Interviewer: What is the target?

Designer: FosB, a bacterial metallothiol transferase that inactivates the antibiotic fosfomycin. The binder is a nanobody, and the site is formed mostly by loops in the target's C-terminal half.

Interviewer: Here is the target sequence: MTIELDHTIVPSRSQVKSAKLLAELLGVSWAEKSVGPFSPVYINSGLTLDFQETDEEFPIYHVCFRVTEDEFDTILDRIKAAGIKYRSTLRGRMDMQINTAFGGRMIYWNEPDGHQWEMLTVSYARQES

And the starting nanobody: QVQLVESGGGLVQAGGSLRLSCAASGLTFSTYVMGWFRQAPGKEREFVAAILVNGRTGYADSVKGRFTISRDNSKNTQYLQMNSLKPEDTAVYYCAADKDIGPLNADDYEYWGQGTQVTVSS

Backbone model:
Amino acid sequence: MTIELDHTIVPSRSQVKSAKLLAELLGVSWAEKSVGPFSPVYINSGLTLDFQETDEEFPIYHVCFRVTEDEFDTILDRIKAAGIKYRSTLRGRMDMQINTAFGGRMIYWNEPDGHQWEMLTVSYARQES
Amino acid sequence: QVQLVESGGGLVQAGGSLRLSCAASGLTFSTYVMGWFRQAPGKEREFVAAILVNGRTGYADSVKGRFTISRDNSKNTQYLQMNSLKPEDTAVYYCAADKDIGPLNADDYEYWGQGTQVTVSS
Repeated sequence: MTIELDHTIVPSRSQVKSAKLLAELLGVSWAEKSVGPFSPVYINSGLTLDFQETDEEFPIYHVCFRVTEDEFDTILDRIKAAGIKYRSTLRGRMDMQINTAFGGRMIYWNEPDGHQWEMLTVSYARQES
Repeated sequence: QVQLVESGGGLVQAGGSLRLSCAASGLTFSTYVMGWFRQAPGKEREFVAAILVNGRTGYADSVKGRFTISRDNSKNTQYLQMNSLKPEDTAVYYCAADKDIGPLNADDYEYWGQGTQVTVSS
């Protein structure tokens, strides 16, 4: 199978601030400008999130990043150092707890426009085989 | 008119077992995320177990290895097998169901049962 998600657009009230924050938390590269009107965050060698500044209303996005155990520790430390609240469930209160119910570890946090970020070490999106 | 009805609660000695059932009417379980929550006196409702539409199961750390969630779609019923029960498992147990995702948060579940009491004596 050779289909890959190459890039997708994330709406934002401030594309540079949004892209910089996510990139610094994840420990990945980003730019203020790239091709077109976007601020890209280079998630890995094959996926880019393009932040696009807009004054229009936009829906709240949910994006989940699958990370290694070592990356989880590092990213969580950065989230804590930034004073960002996090939670163990998608829509729960900011309980500052890690969810281990489905194997591995996962947490959720919100970025300033209200988008819901998630990271996990073991995916639950597919049936175990 | 969705109804979720729990049964199988009761009094049991520590180390014992109980099997809770949750029968549904007004919905078809195979398209829902099904879960169990519990609430002890003076405490907040807490996640116990969930089974996703794709069959993936999840458990709270406090019950892993002791509790097993399952479902029988032909009977529109889900089950929680509770083994090696401890006094701290004493609570009202609630069945829950939701059409869309959000597997662990009580706020994500649209439908709730009335609860069944489980009491574990030492």

How do they meet?

Designer: Every structure and change in binding here is computed, not measured. Numbering runs sequentially along each chain. In CDR2, Leu52 rests on target Phe102 and Tyr124, while Arg56 pairs with target Glu128. CDR3 reaches target Thr89, Arg91, Asn99 and Ala101. This design is our reference until a mutant beats it.

Interviewer: Characterise the predicted outcome of Gly102Phe + Ala106Ser.

Designer: Impaired binding. Neither CDR3 residue has a steady target contact beforehand, and the mutant cannot be placed with confidence. Replacing flexible glycine with a bulky ring might disturb the loop, but the edits aren't separated.

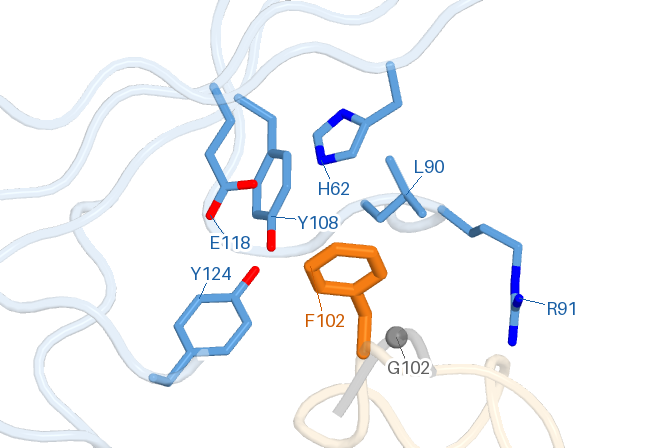
Gly102Phe near target Leu90, Arg91 and Tyr124, with the old side chain gray, the new one orange and target residues blue. Only one of the repeated predictions is pictured each time, with dashes for its possible hydrogen bonds; the description keeps to bonds found in a majority of the models.

Interviewer: Rate Ala50Val + Pro103Phe as positive, negative or null for predicted affinity.

Designer: Null, most likely. In CDR2, Ala50 only grazes target Phe102, whereas valine packs against it, as Arg56 now does too. Position 103 in CDR3 makes no lasting contact either way. The extra packing brings no clear gain, so the reference stays.

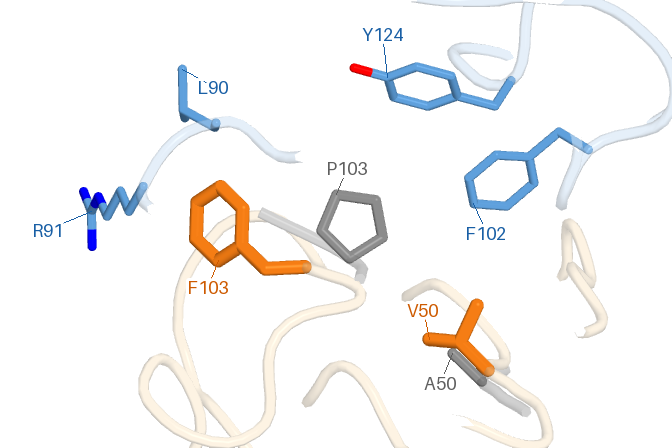
Ala50Val + Pro103Phe with target Leu90, Arg91, Phe102 and Tyr124.

Interviewer: Does Leu52Val + Pro103Leu show enhanced predicted affinity over the reference?

Designer: No, greatly diminished, with no reliable pose. Shorter valine may fail to reach the two target rings that Leu52 covers, although the loss of proline could also contribute.

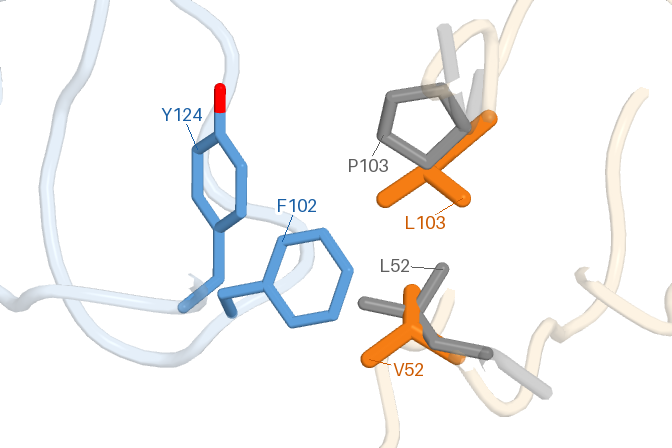
Leu52Val + Pro103Leu with target Phe102 and Tyr124.

Interviewer: What is predicted for Val33Thr + Gly102Pro + Leu104Ile + Asp107Glu?

Designer: Improved binding, making this the reference. Pro102 packs on target Phe102 and Tyr124, where glycine had no steady contact. Glu107, longer than aspartate, gains a salt bridge to target Arg93. Ile104 keeps target Asn99 but trades Ala101 for Thr89, while position 33 in CDR1 stays out of contact. The new packing and charge pairing plausibly help, though no single edit can take the credit.

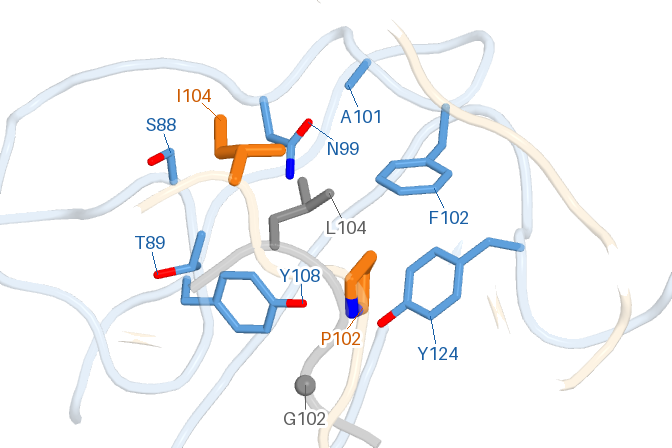
Gly102Pro + Leu104Ile with target Thr89, Asn99, Phe102 and Tyr124.

Interviewer: How would you rate Leu52Tyr?

Designer: Negative for predicted affinity. Leucine's packing on target Phe102 and Tyr124 gives way to an uncertain pose. Aromatic neighbours might seem to invite another ring, but this spot may fit leucine too closely to accept one.

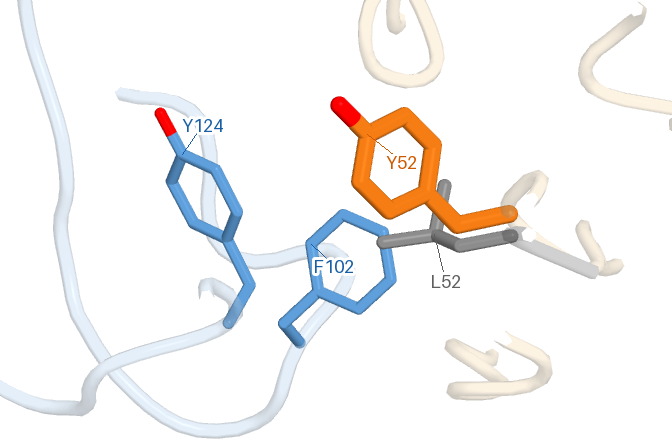
Leu52Tyr with target Phe102 and Tyr124.

Interviewer: Is Leu52Phe + Ile104Val expected to bind more tightly?

Designer: No, far more weakly, and no dependable pose emerges. A ring again replaces Leu52, while valine shortens the side chain lying on target Thr89 and Asn99. Either could hurt.

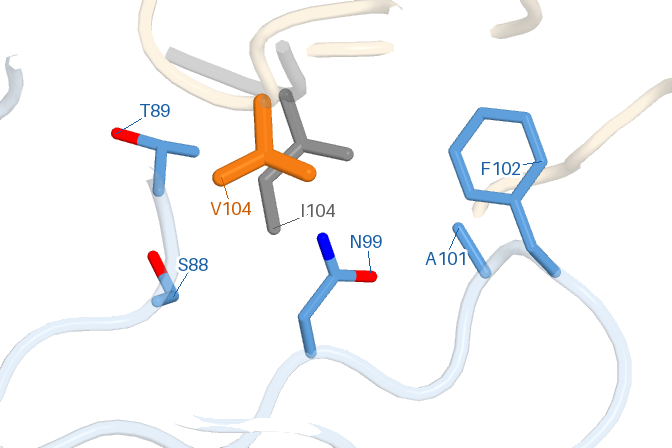
Ile104Val laid onto the reference pose, near target Thr89 and Asn99.

Interviewer: Characterise Val53Thr + Asn105Arg.

Designer: Improved binding is predicted, and both edits carry forward. Position 53 in CDR2 has no steady contact before or after. Arg105 keeps asparagine's hydrogen bond to target Thr89, adds others to the backbone of Arg91 and Arg93, and forms a salt bridge with Asp95. That reach seems to outweigh the nearby positive charge of target Arg93 and the polar contacts lost by binder Asp98 and Asp108, though arginine isn't tested alone.

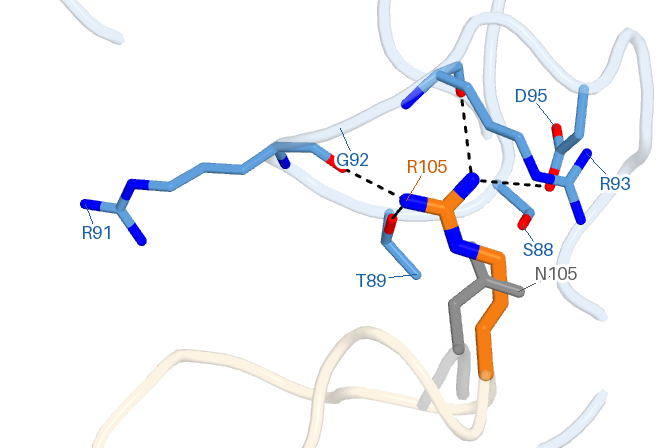
Asn105Arg with target Thr89, Arg91, Arg93 and Asp95.

Interviewer: Positive, negative or null for Leu52Arg?

Designer: Strongly negative, by prediction. Arginine still packs on target Phe102 and Tyr124 and adds a hydrogen bond to the Tyr124 backbone, so the contacts don't explain the drop. One possibility is the cost of burying a charge where leucine fits well.

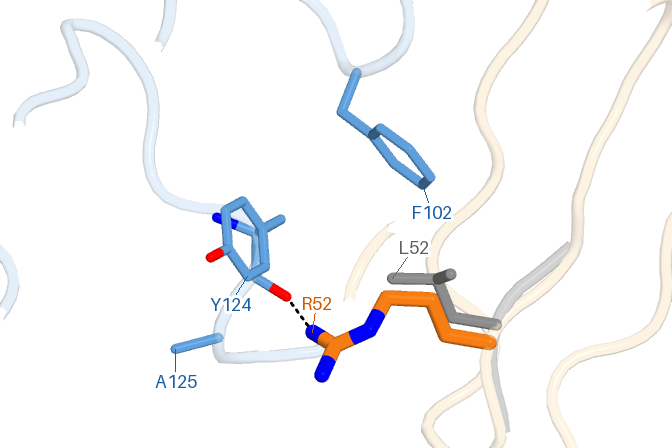
Leu52Arg with target Phe102, Tyr124 and Ala125.

Interviewer: Does Asn54Asp + Asp108Thr enhance predicted affinity?

Designer: No, it falls sharply, and the pose becomes unreliable. Asn54 in CDR2 hydrogen-bonds to the backbone of target Tyr124 and Ala125, while Asp108 in CDR3 only brushes target Thr89 and Arg91. Aspartate lacks asparagine's side-chain hydrogen-bond donor, which may matter, but both edits also alter charge.

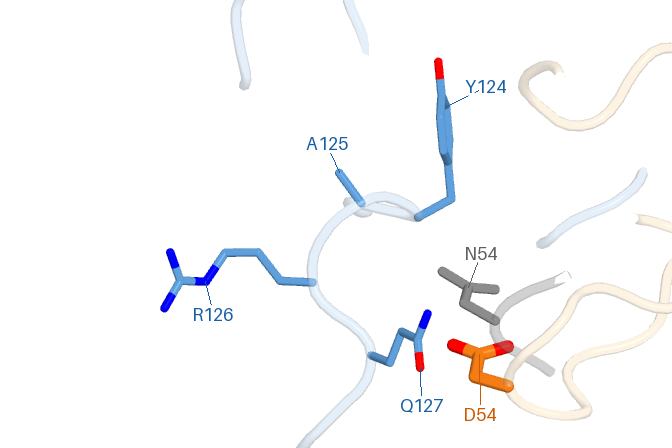
Asn54Asp with target Tyr124, Ala125, Arg126 and Gln127.

Interviewer: What binding outcome is expected for Asp100Glu + Glu107Gln?

Designer: Impaired binding. Glu100 in CDR3 preserves aspartate's salt bridge to target Arg91, but neutral Gln107 gives up the one to Arg93. Binder Arg105 also loses hydrogen bonds to target Thr89 and Arg91. New contacts from binder Asp98 and Asp108 to Arg91 apparently don't compensate.

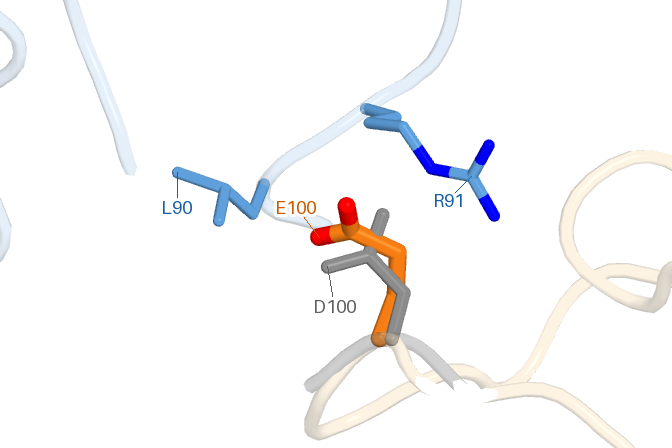
Asp100Glu with target Leu90 and Arg91.

Interviewer: Rate Ile104Ser for predicted affinity.

Designer: Negative, most likely. Serine replaces packing against target Asn99 with a hydrogen bond, and neighbouring Arg105 loses its hydrogen bonds to target Thr89, Arg91 and Arg93. Isoleucine's branched bulk may hold this stretch of CDR3 in position.

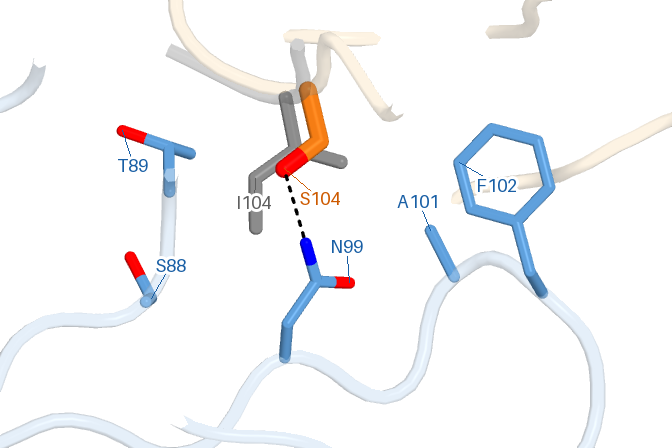
Ile104Ser with target Thr89, Asn99 and Ala101.

Interviewer: Does Pro103Asn outdo the reference?

Designer: Yes, predicted affinity is enhanced, and this becomes the reference. Both residues only skim target Thr89, but binder Asp108 regains its hydrogen bond to that threonine. The benefit looks indirect, perhaps from letting the loop settle differently.

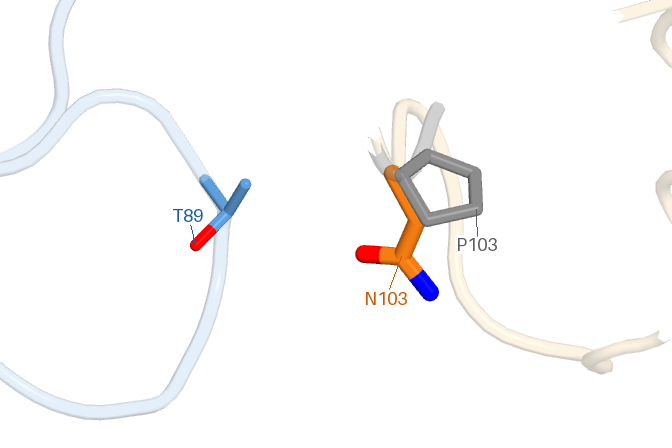
Pro103Asn beside target Thr89.

Interviewer: Characterise the predicted binding of Gly58Gln + Tyr59Trp.

Designer: Severely impaired, without a trustworthy pose. In CDR2, Gly58 lies lightly against target Ala101 and Phe102, and Tyr59 makes a backbone-to-backbone hydrogen bond with Ala101. Such a close approach may leave little room for added bulk.

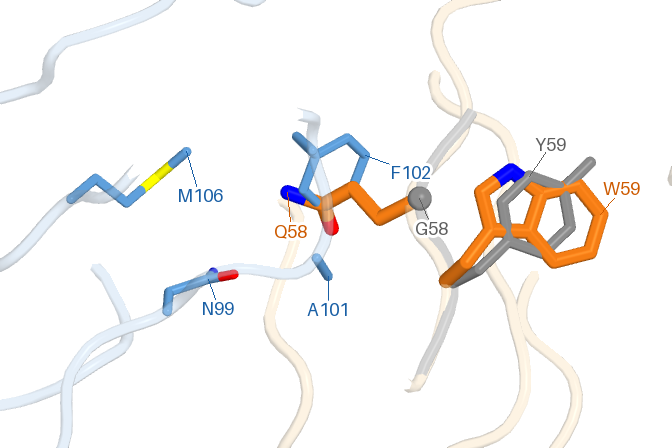
Gly58Gln + Tyr59Trp laid onto the reference pose, near target Ala101 and Phe102.

Interviewer: How does Arg56Asn + Ile104Phe rate?

Designer: Strongly negative for predicted affinity. Arg56 lies along target Tyr124 and Arg126 through Glu128, with backbone hydrogen bonds and the Glu128 salt bridge. Asparagine manages only a hydrogen bond to the Tyr124 backbone. Binder Phe104 spreads beyond target Asn99 onto Ser88, Thr89 and Ala101, yet the pair fails to hold its ground. Losing arginine's reach and charge is the likelier cause.

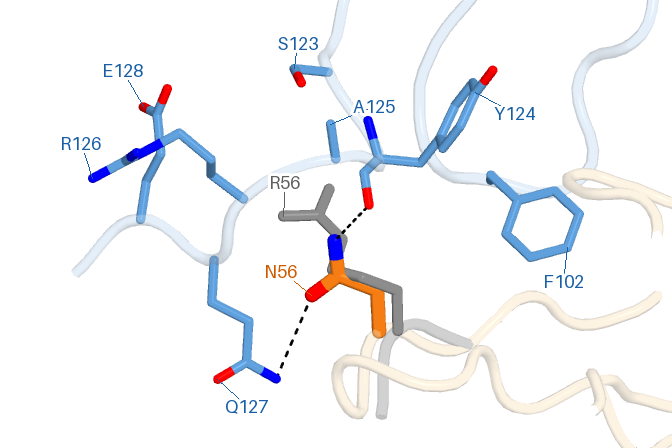
Arg56Asn with target Ser123 through Glu128.

Interviewer: Is affinity predicted to rise with Leu52Gln + Gly58Ser + Glu107Ile + Asp108Phe?

Designer: No, it is greatly diminished, and the binder has no convincing placement. A polar group replaces Leu52, position 58 grows, and hydrophobic residues replace the acids that engage target Arg93 and Thr89. The blame can't be apportioned.

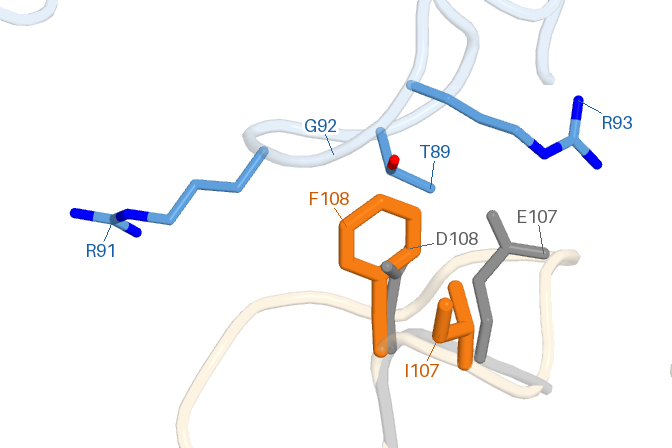
Glu107Ile + Asp108Phe laid onto the reference pose, near target Thr89, Arg91 and Arg93.

Interviewer: What is the predicted outcome of Ile101Tyr + Asp108Glu?

Designer: Improved binding, so both edits stay. Tyr101 in CDR3 packs on target Tyr124, as isoleucine did. Glu108 keeps the hydrogen bond to target Thr89 and adds packing on Thr89 and Gly92, while binder Pro102 gains a backbone hydrogen bond to target Asn99. The longer acid may fit this loop better, but its share isn't isolated.

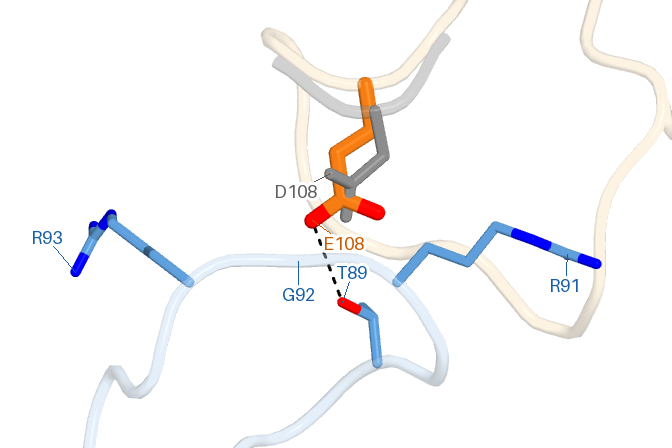
Asp108Glu with target Thr89, Arg91, Gly92 and Arg93.

Interviewer: Which design is best overall?

Designer: That one, with a confidently modelled interface and far better predicted binding than the start. It carries Val33Thr + Val53Thr + Ile101Tyr + Gly102Pro + Pro103Asn + Leu104Ile + Asn105Arg + Asp107Glu + Asp108Glu.

Its sequence is: QVQLVESGGGLVQAGGSLRLSCAASGLTFSTYTMGWFRQAPGKEREFVAAILTNGRTGYADSVKGRFTISRDNSKNTQYLQMNSLKPEDTAVYYCAADKDYPNIRAEEYEYWGQGTQVTVSS

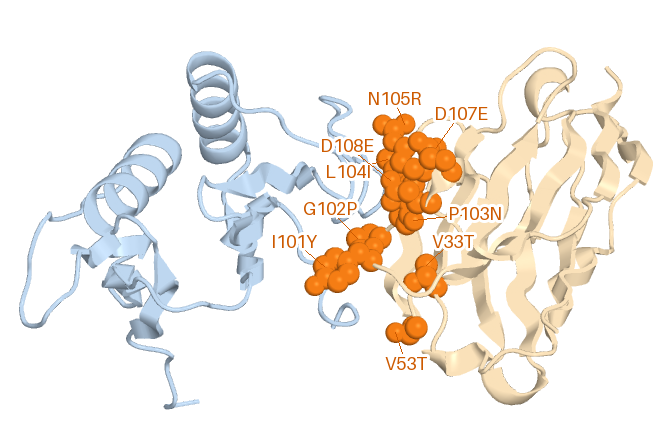
The final complex, with the target pale blue, the binder pale orange and side chains that differ from the start as orange spheres.

Interviewer: So what does this target want from a binder?

Designer: The predictions favor covering target Phe102 and Tyr124 with Leu52 and Pro102, with Tyr101 also against Tyr124. They favor keeping Asn54 for backbone hydrogen bonds, Arg56 for target Glu128, and Gly58 and Tyr59 close to target Ala101.

Along CDR3, they favor matching the target's charges: Asp100 for Arg91, Glu107 for Arg93 and Arg105 for Asp95. Ile104 packs on target Asn99, Glu108 engages target Thr89, and asparagine beats proline at binder position 103.

Avoid tyrosine or arginine at binder position 52, where every replacement tried comes with weaker predicted binding, and serine at 104. Combinations that enlarge position 58, shorten Arg56, make position 54 acidic or remove the charge at 107 also fare poorly, though those edits are never tested alone.